A nanobody against a VRR-NUC domain-containing protein

We start with a nanobody of 122 residues that sits against a helical face of its target, a VRR-NUC domain-containing protein, using all three CDR loops and part of its framework. Every structure and outcome here is a computer prediction, untested by experiment.

The target reads: MKESDIQSQIINYLQILEKQGKLFFQRINNTAIYDPVGKRWRSLAKGTKKGFPDILVLKDSKCIGLEVKTSKGKQSKEQEEMEILMKEHGAAYYVVRSLEEVINIVEKIN

The starting nanobody reads: EVQLVESGGGLVQPGGSLTLSCAASGFTFSDYNMAWYRQAPGKKRELVAGILSDGITFYMDSVKGRFTISRDNAKNSVYLQMNSLRAEDTAVYYCAAYPSKGSDPSDYRDYWGQGTLVTVSS

Computed backbone of the complex, before any changes:
Amino acid sequence: MKESDIQSQIINYLQILEKQGKLFFQRINNTAIYDPVGKRWRSLAKGTKKGFPDILVLKDSKCIGLEVKTSKGKQSKEQEEMEILMKEHGAAYYVVRSLEEVINIVEKIN
Amino acid sequence: EVQLVESGGGLVQPGGSLTLSCAASGFTFSDYNMAWYRQAPGKKRELVAGILSDGITFYMDSVKGRFTISRDNAKNSVYLQMNSLRAEDTAVYYCAAYPSKGSDPSDYRDYWGQGTLVTVSS
């Protein structure tokens, strides 16, 4: 299963919960954008940090970063550094490899 | 036009069982995530269970182990099997549909049924 498929399943689940008012989430896109007028790839905007999690969840006054990986995927150096930084400032951070892991995380937040 | 029609509600005793059905039309059913919600008197509507277009299910803690959601894409239907019913399960139950795909947020639309009443009482 591709990482994008896992992420789509997670987003579908989170959207249903957000519609119930159970949480807020935001998908984070740090991908460079092709500029067809200038025929070049643009760098990320100022203030964008490398290694930020794919998804941010706010639930019950908790801030949670979700980094989506396939079964064999590993965090980059930047992602490891972001995990440390987020935890130092009171956020949780999880590397998740399935929707089932996300459901367990979200249901245990009190 | 889109329709979601719930059925199967009724009066049942504590510990009893009931199966709700939701028949869908007017959209490509297999491209939608489906969910059941409920609203008890004086309370906000709450999610009960969901089933994604690829068949993955999830449940709220209050019903986990007692309720089972399923779908039949050939019949354009989603079901909720409710076992070990309790007084607190008394509510109007609603079927809802959410697109599983789409690149344009402006085309994202939720569809809702009219609801079916479940009363758990002796």
């Amino acid at each position: 299963m591709k990482e994008s498929d896992i992420q789509s399943q997670i987003i579908n689940y989170l959207q249903i919960l957000e519609k119930q008012g159970k949480l807020f989430f935001q998908r984070i896109n740090n991908t460079a954008i092709y500029d067809p007028v200038g025929k070049r790839w643009r760098s990320l905007a100022k203030g964008t940090k490398k290694g930020f999690p794919d998804i941010l969840v706010l639930k019950d006054s908790k801030c949670i970063g979700l980094e989506v990986k396939t079964s064999k995927g590993k965090q980059s150096k930047e992602q490891e550094e972001m995990e440390i930084l987020m935890k130092e400032h009171g956020a949780a951070y999880y590397v998740v490899r399935s929707l089932e892991e996300v459901i367990n995380i979200v249901e245990k937040i009190n | 036009e889109v329709q979601l029609v719930e059925s199967g509600g009724g009066l049942v005793q504590p510990g009893g069982s009931l199966t709700l059905s939701c028949a869908a039309s007017g959209f490509t059913f297999s491209d939608y995530n489906m969910a059941w919600y409920r609203q008890a008197p004086g309370k906000k509507r709450e999610l009960v269970a969901g089933i994604l277009s690829d068949g993955i299910t999830f449940y709220m803690d209050s019903v986990k182990g007692r309720f089972t959601i399923s779908r039949d894409n050939a019949k354009n239907s989603v079901y909720l099997q409710m076992n070990s019913l309790r007084a607190e399960d008394t509510a109007v139950y609603y079927c809802a549909a959410y697109p599983s795909k789409g690149s344009d947020p402006s085309d994202y639309r939720d569809y809702w049924g009219q609801g079916t009443l479940v009363t758990v009482s002796s």

Numbering runs sequentially along each chain and follows no antibody scheme. The binder's Asn33, in CDR1, hydrogen-bonds to target Asn12. In CDR2, Leu52 and Asp54 meet target Gln9, while Ile56 and Phe58 cover a hydrophobic patch formed by target Tyr13, Ile16, Leu99 and Ile103. In CDR3, Tyr98 and Asp110 flank target Lys19. From the framework, Tyr37, Arg45 and Leu47 gather around target Gln20, and Lys64 forms a salt bridge with target Glu107.

The first mutant carries Phe29→Val and Asp110→Leu, and predicted binding goes down. Phe29, in CDR1, has no steady contact, but Asp110 forms a salt bridge with target Lys19, which leucine cannot do. That may be why the mutant cannot be placed reliably, though the two substitutions are not separated. The starting design remains the running best.

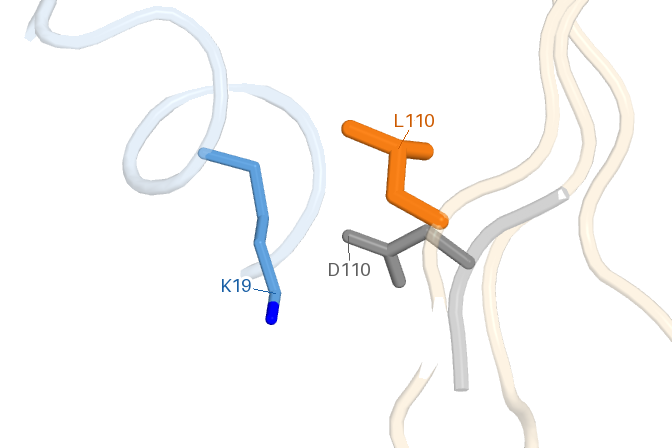
Asp110→Leu beside target Lys19, with the old side chain gray, the new one orange and the target residue blue. Dashes in these pictures mark polar contacts in a single prediction; the text follows the consensus of the predictions, so the two can differ.

The binder bearing Asn33→Phe and Ile56→Arg is predicted to fall far short of the running best, and its position becomes uncertain. Phenylalanine cannot make Asn33's hydrogen bond to target Asn12, and arginine brings a charge where Ile56 rests on target Leu99. Either could be responsible.

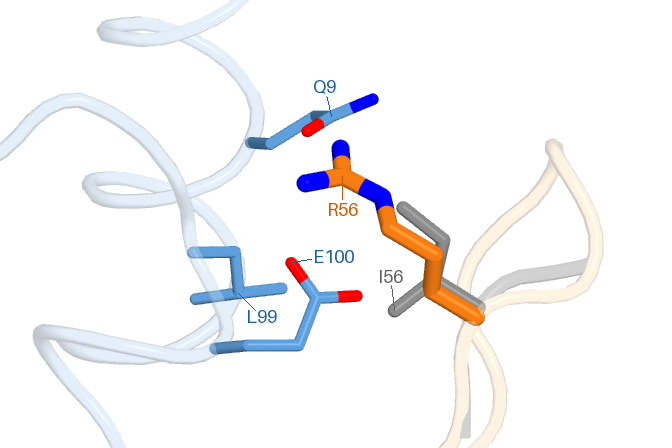
Ile56→Arg, overlaid on the earlier pose, near target Gln9, Leu99 and Glu100.

Basically, Lys101→Val pushes predicted binding upward. This CDR3 lysine has no steady partner, whereas valine nestles against target Ile11 and Asn12 and hydrogen-bonds to Asn12 through the backbone. The binder's Ser100 also gains a hydrogen bond to Asn12, although Phe58 loses target Ile103. A compact, branched side chain seems to seat the loop against the helix. We carry Val101 forward.

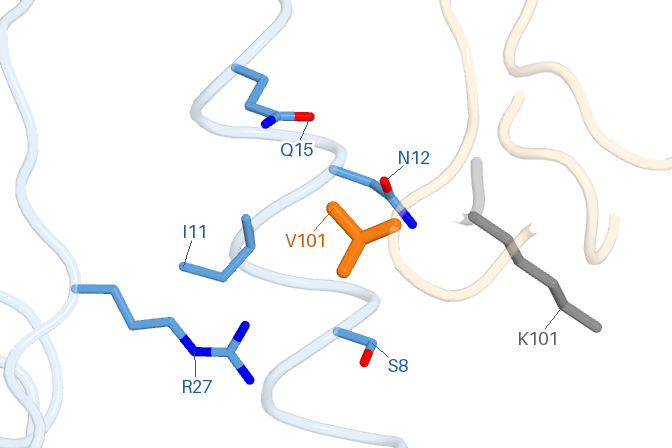
Lys101→Val among target Ser8, Ile11, Asn12 and Gln15.

Together, Leu52→Lys and Ser100→Gly leave the nanobody a far weaker binder in the prediction, with no dependable placement. Leu52 lies against target Gln9 and Asn12, and Ser100 bonds to that same asparagine. Lysine may put a charge in a snug spot, while glycine removes a hydroxyl and may loosen the loop.

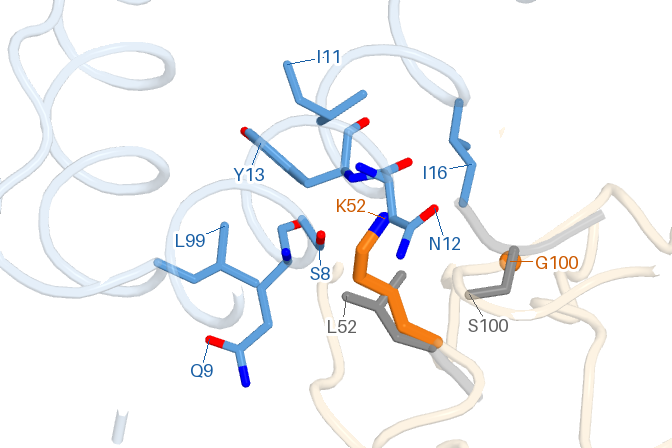
Leu52→Lys and Ser100→Gly, overlaid on the earlier pose, around target Gln9 and Asn12.

Once Ile56→Gln and Val101→Pro are made, the modelled interaction is severely undermined, and no clear binding arrangement emerges. Glutamine replaces a hydrophobic residue lying on target Gln9 and Leu99. Proline lacks an amide hydrogen and restricts the backbone, so it could disrupt Val101's bond to target Asn12.

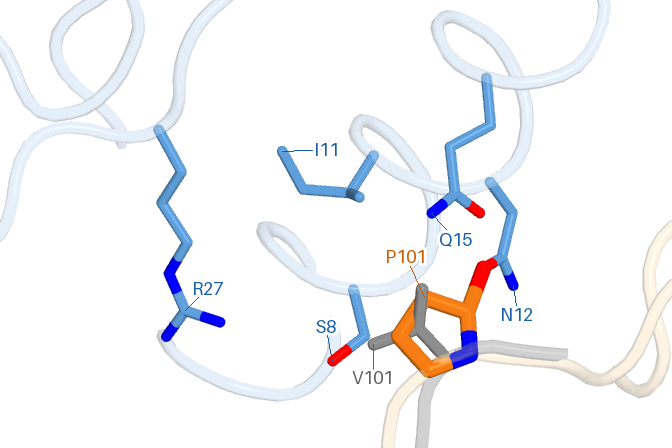
Val101→Pro near target Ser8, Ile11 and Asn12.

If Asn33→Thr and Val101→Ser are introduced, the computed verdict is a large impairment. Both original residues hydrogen-bond to target Asn12, and serine offers little to replace valine's packing on target Ile11. The pair plausibly weakens one site from two sides, but the complex is too uncertain to show this.

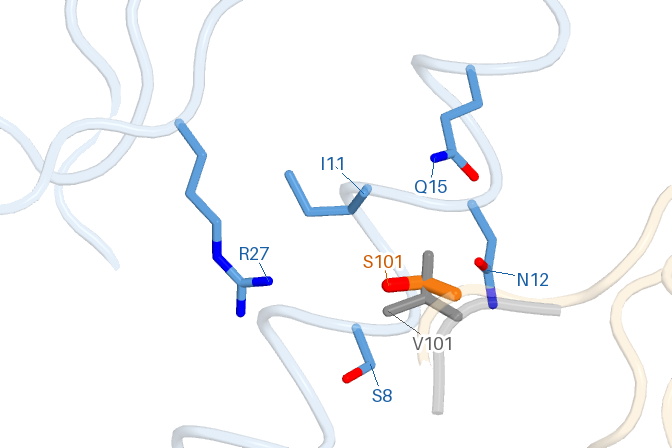
Val101→Ser near target Ile11, Asn12 and Gln15.

With Ile56→Arg and Phe58→Gly, predicted binding goes down sharply, and the nanobody has no settled position. Glycine deletes the ring that covers target Tyr13 and Ile16, and arginine brings charge toward target Leu99. Presumably the hydrophobic patch is left poorly matched.

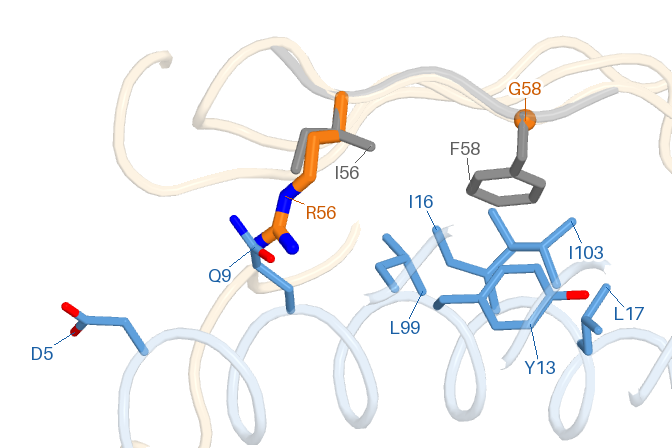
Ile56→Arg and Phe58→Gly, overlaid on the earlier pose, facing target Tyr13, Ile16, Leu99 and Ile103.

The binder bearing Tyr98→Trp underperforms the running best by a wide predicted margin. Tyrosine fits against target Ile16 and Lys19, but with tryptophan no trustworthy complex forms. Since this is a lone substitution, we can suspect that the double ring is too bulky for the space.

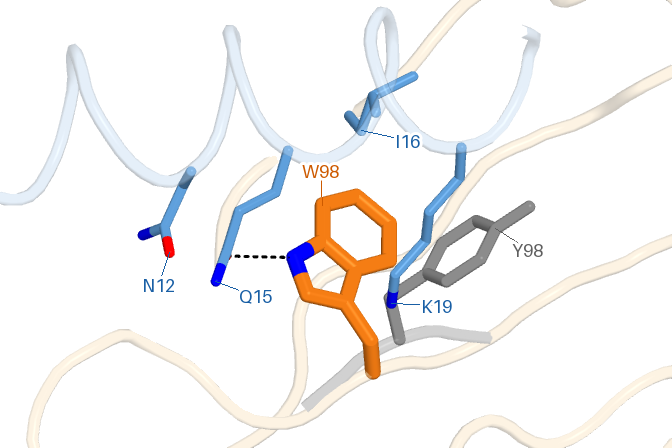
Tyr98→Trp beside target Gln15, Ile16 and Lys19.

On its own, Asn33→Thr pushes predicted binding far downward. Threonine touches target Ile16 and gives up target Asn12, and the binder's Ser100 loses its bond to Asn12 too. Asparagine's reach and amide group appear to support a small polar network. This substitution could by itself account for the earlier result alongside Val101→Ser.

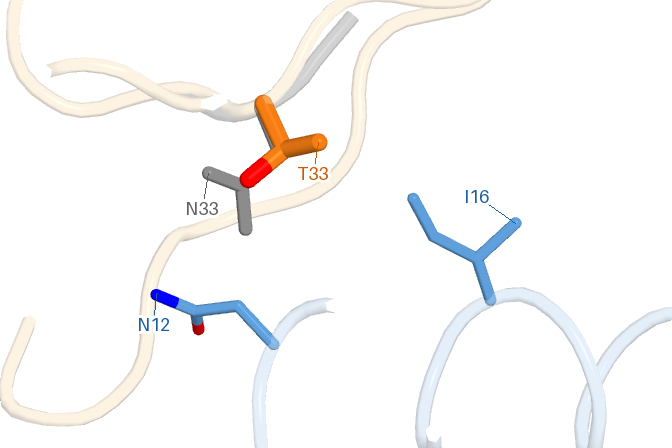
Asn33→Thr with target Asn12 and Ile16.

The pair Ile56→Thr and Tyr98→Leu leaves us with a stronger predicted binder. Threonine trades packing on target Gln9 and Leu99 for a hydrogen bond to Gln9, and leucine keeps the contacts with target Ile16 and Lys19 using less bulk. The framework contacts shift as well. Tyr37 now bonds to the backbone of target Ile16 and leans on Lys19, Leu47 packs against target Leu17 in place of Gln20, and Arg45 loses its bond to Gln20. The smaller leucine may permit a closer fit, but neither substitution can claim the credit alone. Both go forward.

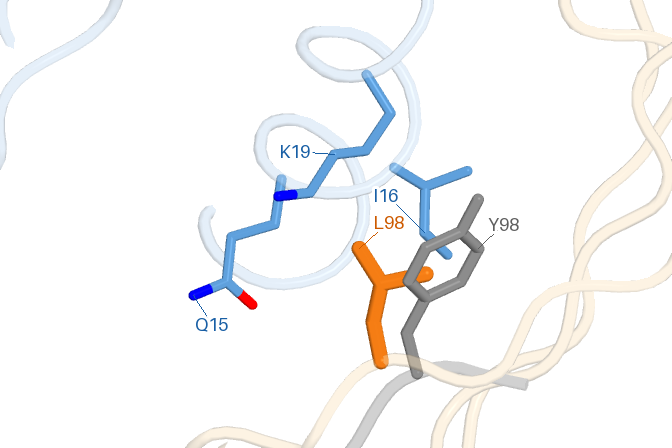
Tyr98→Leu beside target Gln15, Ile16 and Lys19.

Once Gly102→Ser is made, the modelled interaction is undermined. This CDR3 glycine only grazes target Ser8, and serine finds no steady partner. Meanwhile Tyr37 and Leu47 lose their new contacts, and the framework returns to its earlier hold on target Gln20. The effect may be indirect, acting through the shape of the loop.

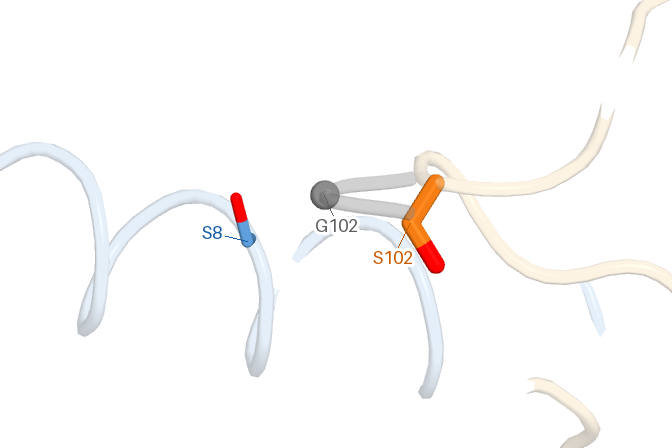
Gly102→Ser near target Ser8.

If Pro99→Tyr is introduced, the predicted verdict is a severe impairment. Proline, in CDR3, just brushes target Asn12 and Gln15, and tyrosine makes no lasting contact. Yet the binder's Asn33 loses its hydrogen bond to Asn12, and Tyr37 lets go of target Ile16 and Lys19. Proline probably matters because it shapes the loop.

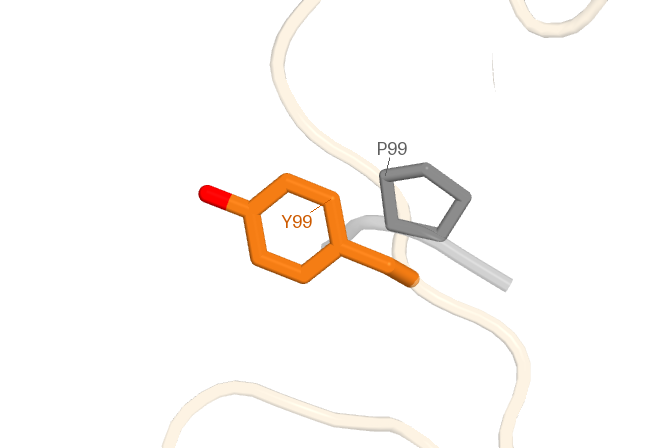
Pro99→Tyr, with no target residue close enough to be drawn.

For Asn33→Tyr, predicted binding goes down steeply, and the nanobody cannot be positioned with any certainty. A large ring likely crowds the place where the small amide meets target Asn12.

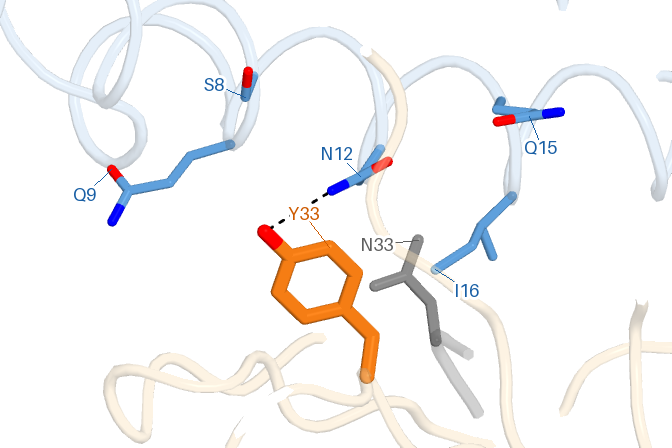
Asn33→Tyr among target Gln9, Asn12, Gln15 and Ile16.

The binder bearing Asn33→Ser and Val101→Lys is computed to perform far below the running best, again without a reliable placement. Serine may be too short to reach target Asn12, and lysine undoes the substitution that brought position 101 onto target Ile11 and Asn12.

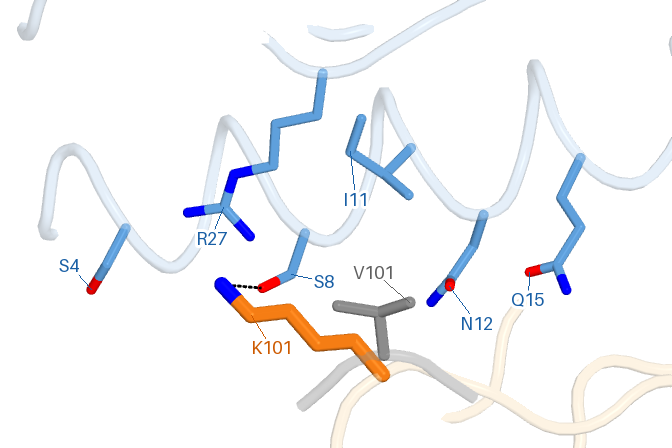
Val101→Lys near target Ser8, Ile11, Asn12 and Arg27.

Taken together, Thr56→Phe and Ser100→Asp push predicted binding upward. Phenylalanine gives up the hydrogen bond to target Gln9 and spreads across target Leu99, Glu100 and Ile103, while the binder's Phe58 comes off Ile103. Aspartate keeps position 100 bonded to target Asn12. Broader hydrophobic cover or a better hydrogen-bond acceptor could explain the gain, and both substitutions join the running best.

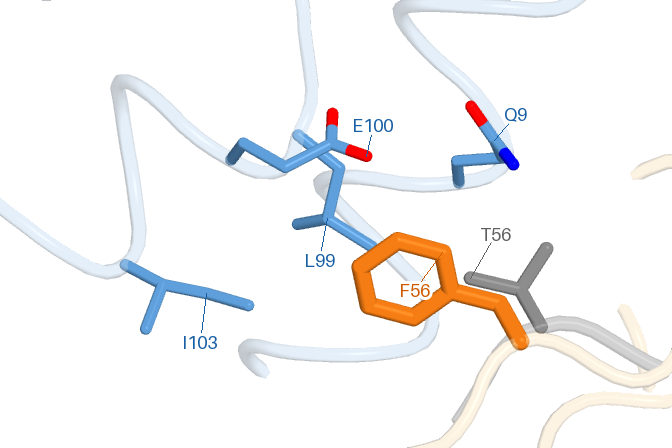
Thr56→Phe with target Gln9, Leu99, Glu100 and Ile103.

Phe56→Pro leaves the nanobody about as good a binder in the prediction. Proline rests on target Gln9 and Leu99, the binder's Asp54 adds packing on Gln9, and the framework slips back toward target Gln20. An aromatic ring therefore seems dispensable here. The running best keeps Phe56.

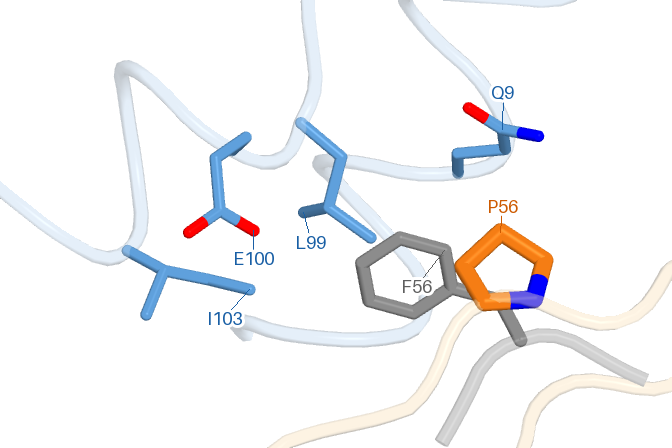
Phe56→Pro with target Gln9, Leu99, Glu100 and Ile103.

Once Met34→Val and Phe58→Ile are made, the computed interaction is weakened. Met34, in CDR1, has only a glancing contact with target Ile16, which valine does not keep. Isoleucine holds target Tyr13 but misses Ile16, and although the binder's Ala35 picks that residue up, Leu47 loses target Leu17. Reduced cover at position 58 is a plausible cause, though it is not tested alone.

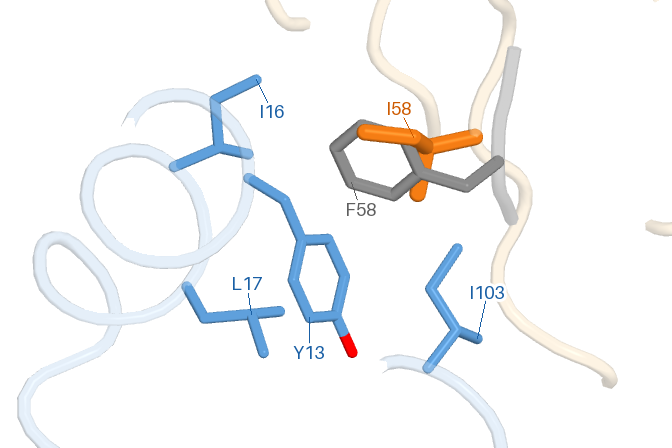
Phe58→Ile facing target Tyr13, Ile16, Leu17 and Ile103.

If Gly102→Glu is introduced, the predicted verdict is essentially no change. Glutamate lies against target Ser8 and hydrogen-bonds to it, while the binder's Phe58 and Val101 gain packing on target Ile103 and Asn12, respectively. The contacts do not explain why no benefit follows, unless they merely offset a cost of losing glycine. Gly102 stays.

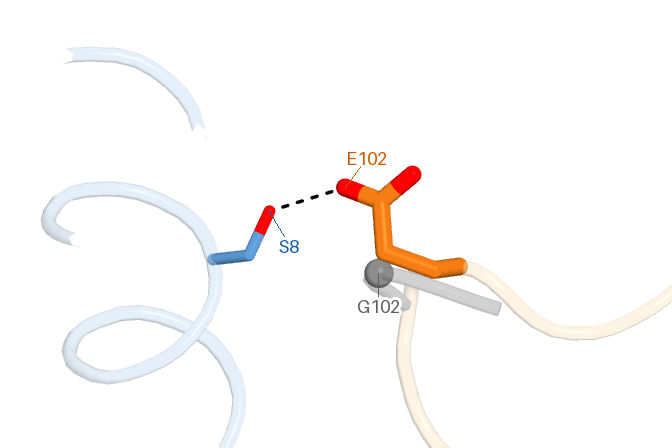
Gly102→Glu beside target Ser8.

The best design overall thus carries Ile56→Phe, Tyr98→Leu, Ser100→Asp and Lys101→Val. It is predicted to bind far better than the start, with a confidently modelled interface.

Its sequence is: EVQLVESGGGLVQPGGSLTLSCAASGFTFSDYNMAWYRQAPGKKRELVAGILSDGFTFYMDSVKGRFTISRDNAKNSVYLQMNSLRAEDTAVYYCAALPDVGSDPSDYRDYWGQGTLVTVSS

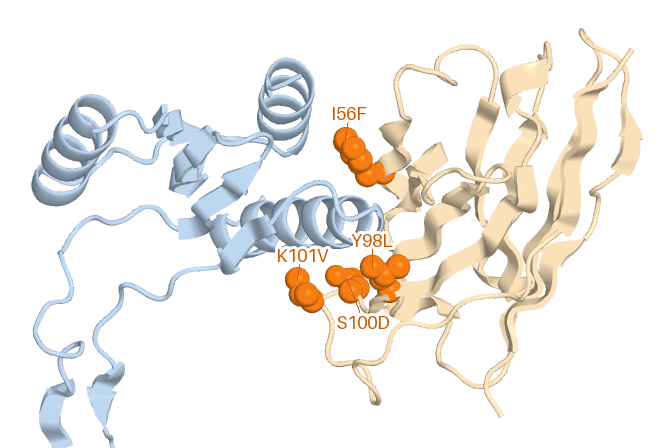
The whole final complex, with the target pale blue, the binder pale orange and the side chains that differ from the start as orange spheres.

So what does this target want? The predictions favor, above all, hydrogen bonds around target Asn12, supplied by the binder's Asn33, a small polar residue such as aspartate at 100, and the backbone of Val101, whose side chain covers target Ile11. Leu52 packs alongside, and Pro99 appears to hold the loop in shape. Around that center they favor hydrophobic cover, with Phe58 on target Tyr13 and Ile16 and a moderately sized leucine at 98 against Ile16 and Lys19. Position 56 is more forgiving, taking phenylalanine or proline against target Leu99. The favored design also keeps framework Tyr37 and Leu47 on the helix, and the salt bridges from Asp110 and Lys64 to target Lys19 and Glu107.

The predictions argue most directly against replacing Asn33, and against tryptophan at 98, tyrosine at 99, lysine at 101 and serine at 102. On the less certain evidence of paired substitutions, they also discourage positive charge at 52 or 56, losing the ring at 58 and removing the acid at 110.